# Minibinder substitutions against a Polaromonas adhesin E-like protein

A site that mixes nonpolar side chains, basic residues and exposed loop backbone poses a chemical problem: a binder must displace water from it while compensating the polar groups it covers. Here that site belonged to a surface-adhesin protein E-like domain-containing protein from Polaromonas, and the binder was a helical minibinder of 73 residues.

Target sequence: MKPLGLLAAVLLGLSAYAAGTWLTITGDPGNSANHYIQVNPAEIEVKDDLRVIPVRINRATLWRTNEGIEFRSVITEVQIDCTQQTARYLKASFYAQPDFRGQPFKVSVYAPDDIRPMAFKDIADNPNARIIKAACMAKGVTIN

Starting binder sequence: QEEIEKLLEEIKKAAPEELDDIPLLAEMLVAVAGENKAAYKEIKEQLLEKVKNFPELKEIAEKLIKKVEAKYQ

The predicted pose of the binder on its target:
Amino acid sequence: MKPLGLLAAVLLGLSAYAAGTWLTITGDPGNSANHYIQVNPAEIEVKDDLRVIPVRINRATLWRTNEGIEFRSVITEVQIDCTQQTARYLKASFYAQPDFRGQPFKVSVYAPDDIRPMAFKDIADNPNARIIKAACMAKGVTIN
Amino acid sequence: QEEIEKLLEEIKKAAPEELDDIPLLAEMLVAVAGENKAAYKEIKEQLLEKVKNFPELKEIAEKLIKKVEAKYQ
Repeated sequence: MKPLGLLAAVLLGLSAYAAGTWLTITGDPGNSANHYIQVNPAEIEVKDDLRVIPVRINRATLWRTNEGIEFRSVITEVQIDCTQQTARYLKASFYAQPDFRGQPFKVSVYAPDDIRPMAFKDIADNPNARIIKAACMAKGVTIN
Repeated sequence: QEEIEKLLEEIKKAAPEELDDIPLLAEMLVAVAGENKAAYKEIKEQLLEKVKNFPELKEIAEKLIKKVEAKYQ
């Protein structure tokens, strides 16, 4: 006779706690109606002069890409070349709600020859430079 | 947590504008603590090297490191 074990019902909310710590580059993450940009330095992947870092962006209003994708927030994966000091998108997960709430309604994955430079033309401070600096610090790489 | 945030603000206030790498390194240190040991070690070494000739910043950075390591072992 095989034993019948009574398993305590444990609500599995642990996946909600797997998100890393987000470092704010610019803006105010305490207000969903403000723009803000954050990076996750704990999730930096390093290969030679390259870094891949999560970058998430909350827009103060509805924003539209050149392809006509309308969103309020987006989580991206950004590849940074620490020697050239350039950054490009590898992946973008678009959210209809601010603060990355809910499920992404569209995920774009960019092929290696489909280069989408990271740029923030609407922001007065240069968040590109600060994001690149943060990503390249993780290995002590000298930055020009 | 509030003590760590206070120390991060102290570093920002004490660092001259031309040394804004120091506050960024301190923020990076806290963001990777407990989640990425290799990144933590590298950022800690960089932070301590950057502040070694600035006694006020060095003291604040060492307090920050002590608090962070006590929290995350």

All structures and binding effects described here were inferred by computation, and none was measured. Each trial made one substitution in the parent sequence, meaning the best binder up to that point.

## Helix 2 and the loop before it

Trial 1 made p.Met28Ser in helix 2, where the methionine lay against the target's Leu23, Pro41, Ala134 and Met137. This binder was predicted to bind far more loosely than the parent sequence. No reliable bound arrangement emerged, probably because a short, polar serine could not fill the nonpolar space between the target's strand, loop and helix.

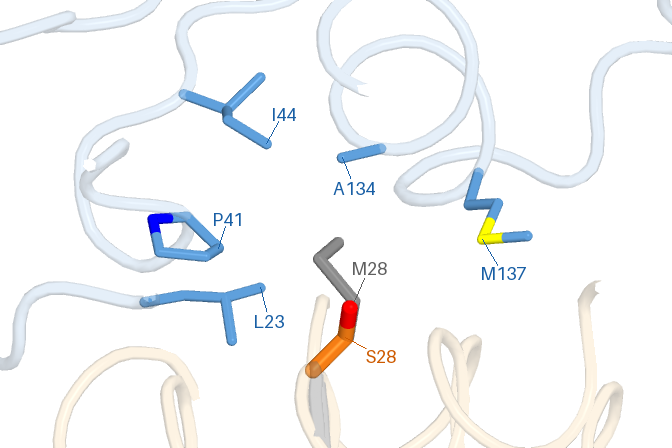
The p.Met28Ser variant laid onto the earlier pose, with the old side chain gray, the new one orange, and target Leu23, Pro41, Ile44, Ala134 and Met137 blue. Throughout, dashed lines are the polar contacts of just the one model drawn; the description keeps to bonds found in a majority of the models.

Trial 2 made p.Ala31Met, one turn along, where alanine rested on target Pro41. After this substitution, the modelled hold was looser than that of the parent sequence. The binder could not be placed with confidence, which suggested limited room for a long side chain.

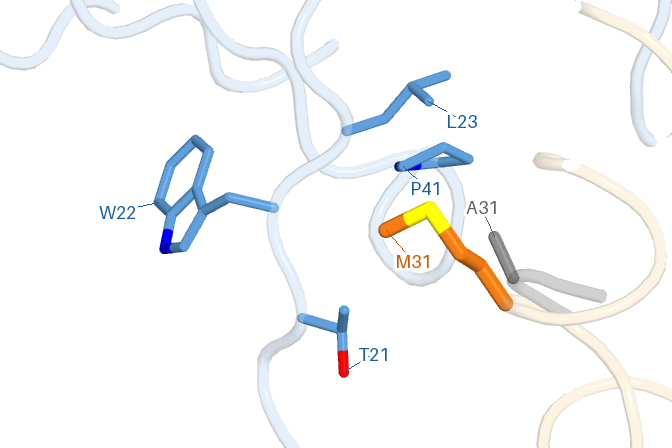
Binder p.Ala31Met beside target Thr21, Trp22, Leu23 and Pro41.

Trial 3 made p.Leu19Gly in the loop before helix 2, where leucine had no lasting target contact. Swapping in glycine gave a stronger predicted binder, which became the parent sequence. Glycine made no steady contact either, so contacts did not explain the gain. Removing a hydrophobic side chain may have suited the loop.

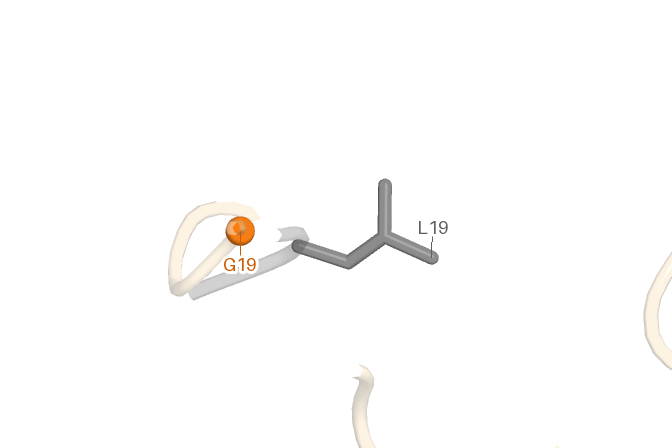
Binder p.Leu19Gly, with the old binder laid onto the new pose and no target residue near enough to draw.

## The target-facing sides of helices 2 and 3

Trial 4 made p.Ala38Gln in helix 3, where alanine grazed target Val141. The prediction counted it a loss for binding, and it was set aside. Glutamine brushed target Gly140 and Thr142, while binder Glu42 settled against Gly140 and lost its hydrogen bond to the backbone of target Lys139. That disturbance may have outweighed the light new contacts.

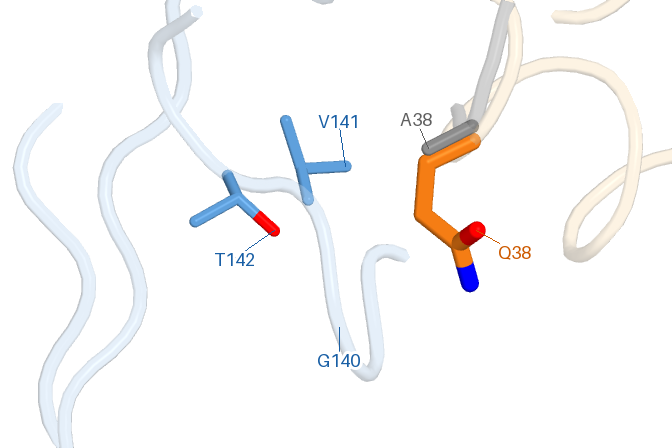
Binder p.Ala38Gln near target Gly140, Val141 and Thr142.

Trial 5 made p.Glu27Gln in helix 2. The glutamate leaned on target Leu23 and, in the starting model, had also formed a salt bridge with target Arg130. Computed binding was much looser. Glutamine kept the Leu23 contact, but binder Val32 left target Ala42 and binder Glu42 lost its bond to target Lys139, despite added packing by binder Met28 and Glu35. Lost attraction to Arg130 was a possible but uncertain cause, since the parent sequence showed no such bridge.

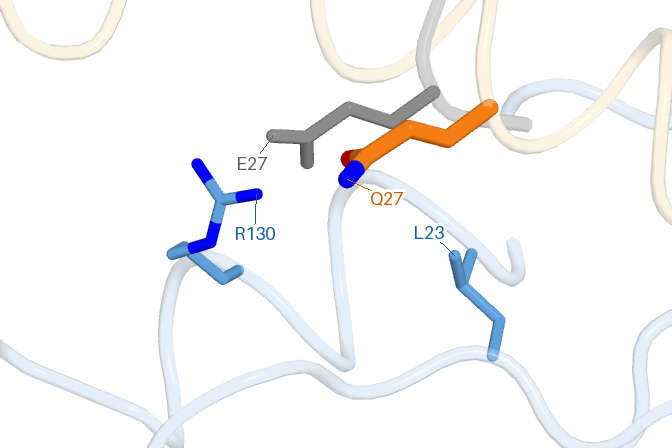
Binder p.Glu27Gln with target Leu23 and Arg130.

Trial 6 made p.Ala39Leu in helix 3, where alanine sat against target Val141. Afterward, the binder was predicted to hold on far more tightly, and the substitution was carried forward. Leucine packed against target Ala138, and binder Asp21, Met28 and Glu35 gained packing with target Lys133, Leu23 and Ala42, respectively. The larger nonpolar side chain probably filled spare space and improved the seating of the whole interface.

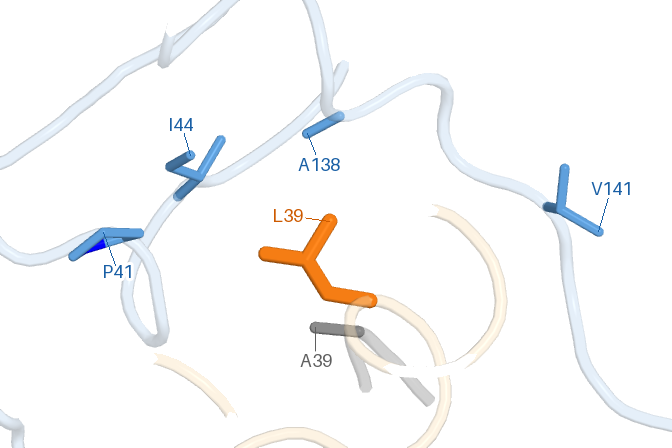
Binder p.Ala39Leu among target Pro41, Ile44, Ala138 and Val141.

Trial 7 made p.Ala38Leu at the neighbouring alanine, still in light contact with target Val141. Swapping in leucine left a weaker binder in the model. It found no stable partner, although binder Asp20 gained a salt bridge with target Lys133. Together with the glutamine result, this suggested that extra bulk was unhelpful here, whether polar or nonpolar.

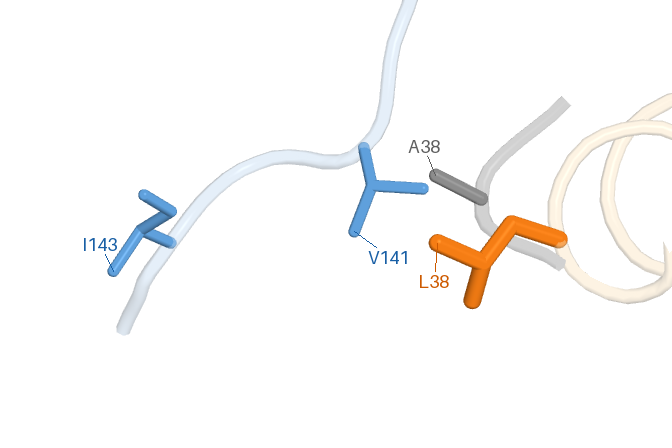
Binder p.Ala38Leu near target Val141 and Ile143.

Trial 8 made p.Glu42Arg in helix 3. The glutamate hydrogen-bonded to the backbone of target Lys139, Gly140 and Val141, and lay against Lys139 and Val141. This rated as a large predicted loss for binding, with no dependable placement on the target. A carboxylate can accept hydrogen bonds from backbone NH groups, whereas arginine's positive side chain is a donor, so it probably could not engage this loop in the same way.

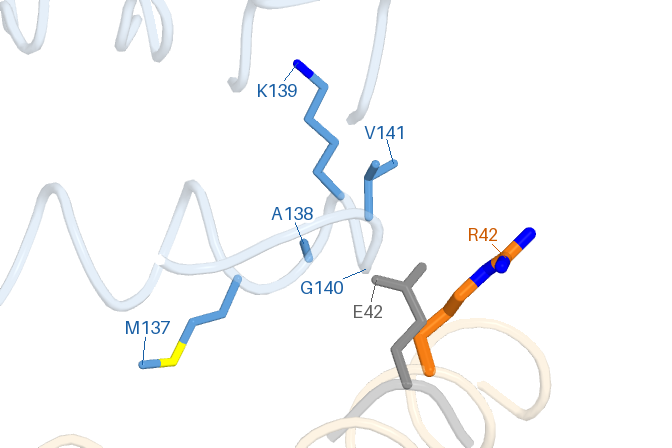
Binder p.Glu42Arg beside the target stretch from Met137 to Val141.

## Contacts with the target's helix, strand and flanking loops

Trial 9 made p.Ala31Ser at the alanine resting on target Pro41. This variant was expected to bind more loosely than the parent sequence. Serine still met Pro41, but the binder shifted and its Glu42 lost packing against target Val141. A hydroxyl may have been poorly suited to this close, nonpolar contact.

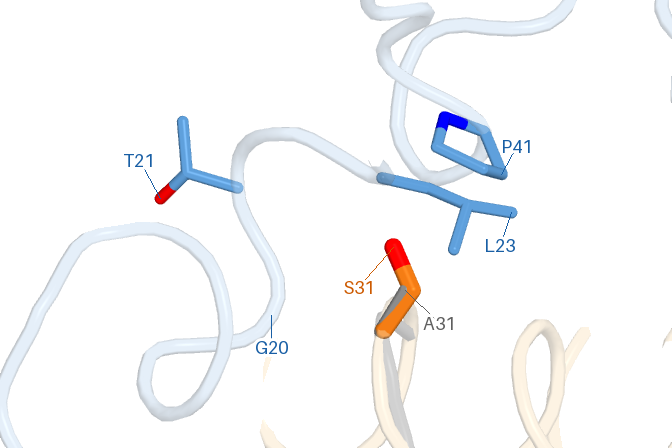
Binder p.Ala31Ser near target Gly20, Thr21, Leu23 and Pro41, with the old binder laid onto the new pose.

Trial 10 made p.Gly19Gln at the loop glycine, which now just reached target Lys133. After the substitution, the modelled hold was about as tight as before, and glycine was retained. Glutamine had no persistent target contact. The earlier gain therefore seemed to come from removing leucine more than from glycine's flexibility.

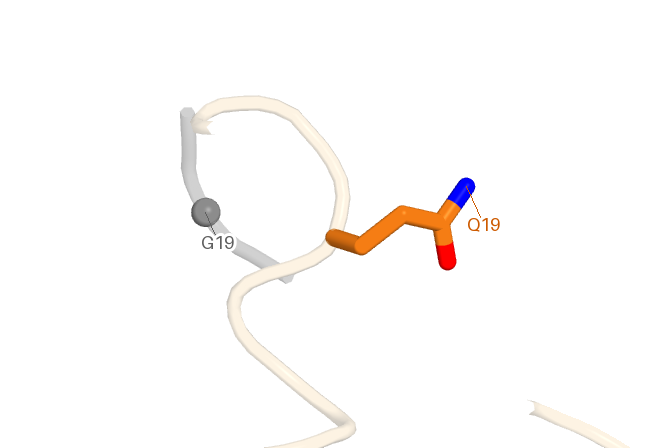
Binder p.Gly19Gln, with the old binder laid onto the new pose and no target residue within drawing range.

Trial 11 made p.Leu24Pro in helix 2, where leucine nestled against Lys133, Ala134 and Met137 of the target's helix. Introducing proline left a far weaker predicted binder with no convincing bound position. Proline removed the leucine's reach and lacked a backbone NH for helical hydrogen bonding, so both packing and helix shape may have suffered.

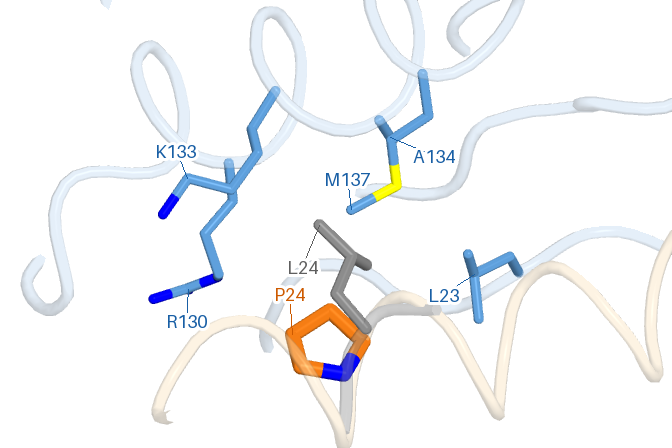
The p.Leu24Pro variant laid onto the earlier pose, with target Leu23, Arg130, Lys133, Ala134 and Met137.

Trial 12 made p.Glu42Asp, shortening the side chain that bonded to the target backbone from Lys139 to Val141. The computed verdict was a loss for binding. Aspartate kept the bonds to target Lys139 and Gly140 but lost contact with Val141. The acidic group apparently preserved part of the interaction, while spanning the loop required glutamate's extra methylene.

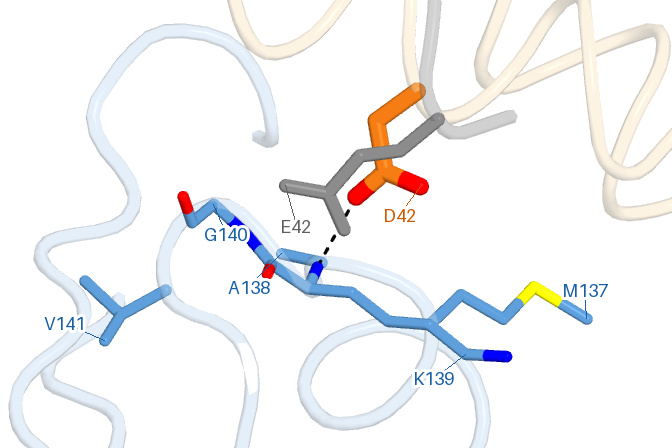
Binder p.Glu42Asp beside the target stretch from Met137 to Val141.

Trial 13 made p.Glu27Lys, reversing the charge next to target Leu23. Predicted binding was looser than with the parent sequence. Lysine kept that contact and hydrogen-bonded to the backbone of target Thr24, while binder Ala31 also reached Leu23. Both replacements of Glu27 pointed to a preference for negative charge near target Arg130, although charge alone did not explain why glutamine, in an earlier parent sequence, had cost more.

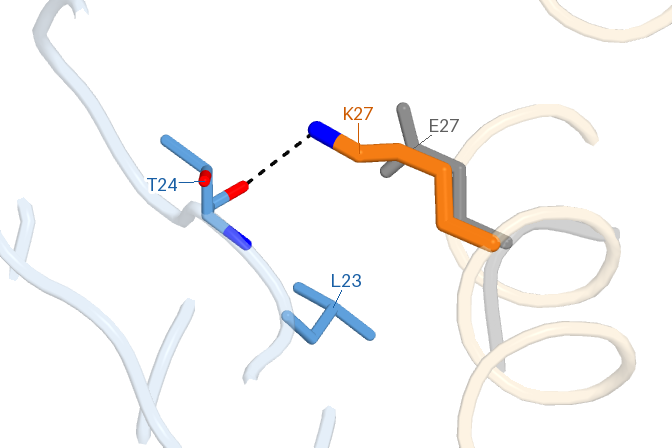
Binder p.Glu27Lys with target Leu23 and Thr24.

Trial 14 made p.Leu25Val in helix 2, where leucine touched target Met137. After this change, the binder's computed grip was much looser. Valine still touched Met137, but binder Ile43 no longer did. Binder Asp21 also lost its salt bridge to target Lys133, and binder Glu42 its packing against target Val141. The shorter, beta-branched side chain may have altered how helices 2 and 3 sat together.

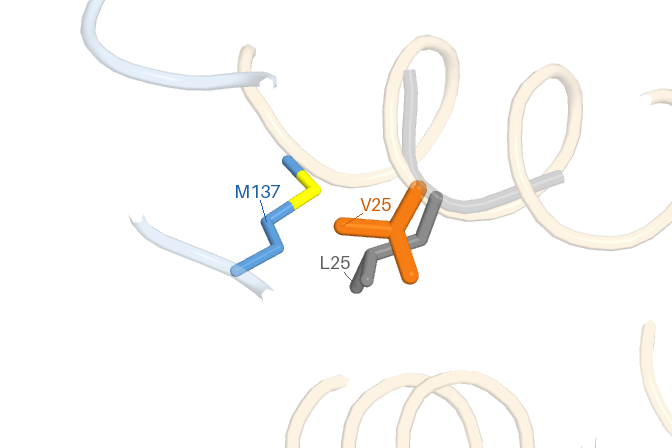
Binder p.Leu25Val next to target Met137.

Trial 15 made p.Ala31Met in the current parent sequence, where alanine still lay on target Pro41. Swapping in methionine gave a much weaker predicted binder. It spread across target Gly20, Thr21, Trp22, Leu23 and Pro41, but binder Met28 and Asn36 lost packing against target Leu23 and Ala42, respectively. The added bulk seemed to win its contacts at the expense of its neighbours.

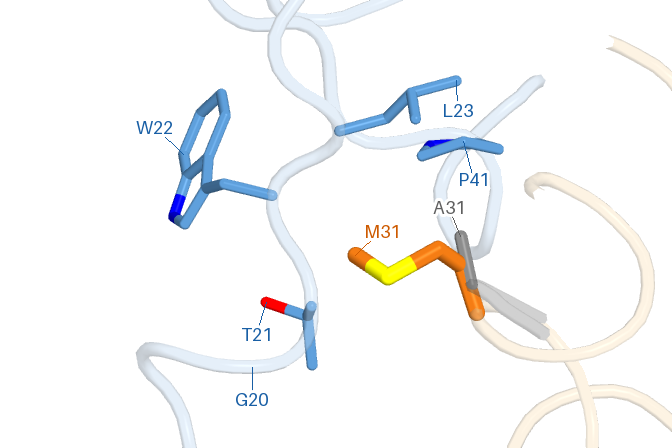
Binder p.Ala31Met with target Gly20, Thr21, Trp22, Leu23 and Pro41.

Trial 16 made p.Glu35Ile in the loop after helix 2, where glutamate met target Ala42. The substitution rated as neutral for predicted binding and was not kept. Isoleucine touched target Gly20 as well as Ala42, while binder Glu42 lost packing against target Val141. These effects may have cancelled, or the position may have contributed little.

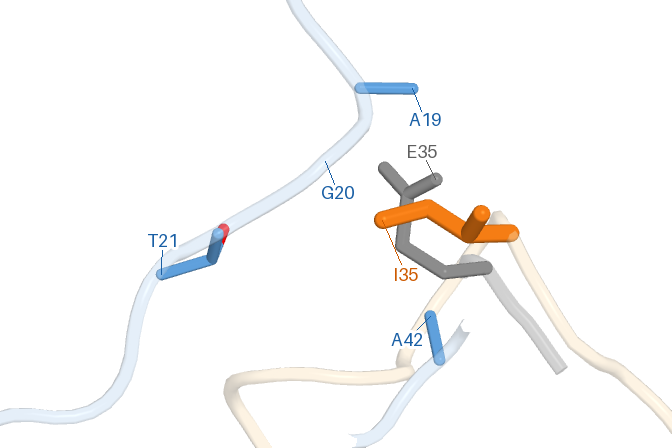
Binder p.Glu35Ile near target Ala19, Gly20, Thr21 and Ala42.

Trial 17 made p.Leu24Ala at the leucine contacting target Lys133, Ala134 and Met137. This binder was modelled as binding far more loosely, and its position on the target was uncertain. Because alanine suits helices well, the result pointed to lost nonpolar packing as sufficient cause.

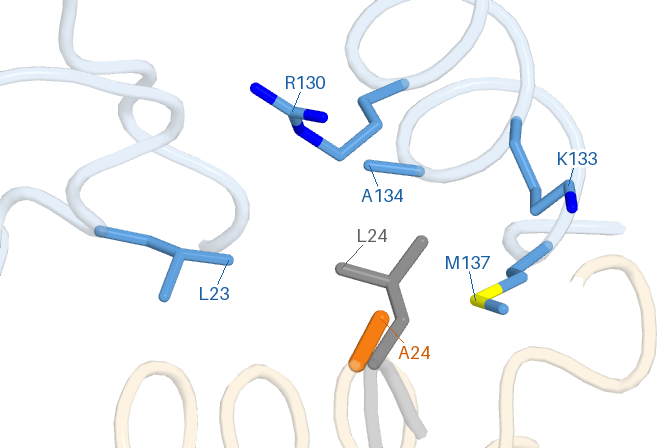
The p.Leu24Ala variant laid onto the earlier pose, with target Leu23, Arg130, Lys133, Ala134 and Met137.

Trial 18 made p.Leu24Lys at the same contact with the target's helix. After the substitution, the predicted hold was far looser, again without a trustworthy bound arrangement. Lysine offered length but probably put positive charge into a nonpolar contact beside target Arg130 and Lys133. All three replacements were consistent with a need for leucine's hydrophobic bulk.

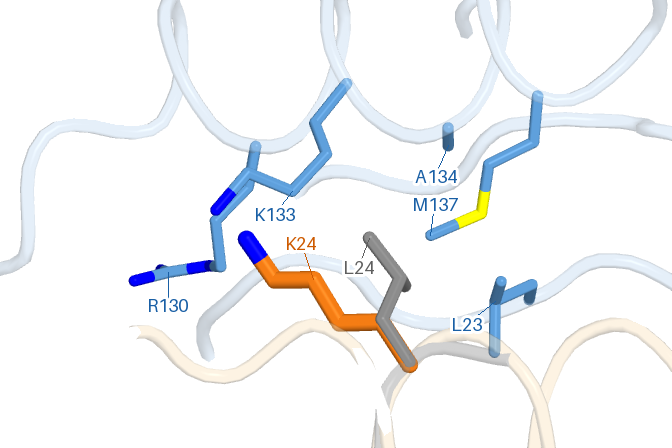
The p.Leu24Lys variant laid onto the earlier pose, with target Leu23, Arg130, Lys133, Ala134 and Met137.

## The interface as a whole

The best design carried p.Leu19Gly and p.Ala39Leu. It was predicted to bind far better than the starting binder, with a confidently modelled interface.

Final binder sequence: QEEIEKLLEEIKKAAPEEGDDIPLLAEMLVAVAGENKALYKEIKEQLLEKVKNFPELKEIAEKLIKKVEAKYQ

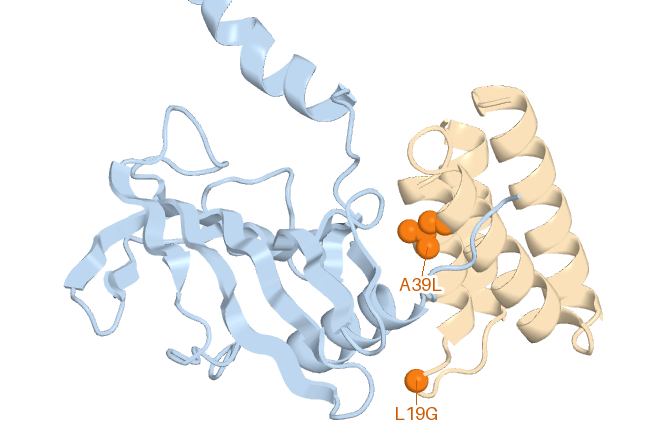
The final complex, with the target pale blue, the binder pale orange, and p.Leu19Gly and p.Ala39Leu marked as orange spheres.

The predictions favored a nonpolar core of binder Leu24, Leu25, Met28 and Leu39, covering target Ala134, Met137 and Ala138 and extending to target Leu23 and Pro41. Around that core, they favored glutamate at binder position 42, long enough to bond along the target backbone from Lys139 to Val141, and glutamate at position 27. Binder Asp21 paired with target Lys133 and binder Gln46 bonded to the backbone of target Met137, though neither was varied.

Alanine was preferred at binder positions 31 and 38. The binder's loops were more tolerant, accepting glycine or glutamine at 19 and glutamate or isoleucine at 35. The predictions argued against shrinking the core side chains or putting charge or proline among them, shortening Glu42, removing the acid at 27 or 42, adding bulk at 31 or 38, placing a hydroxyl at 31, and leaving leucine at 19.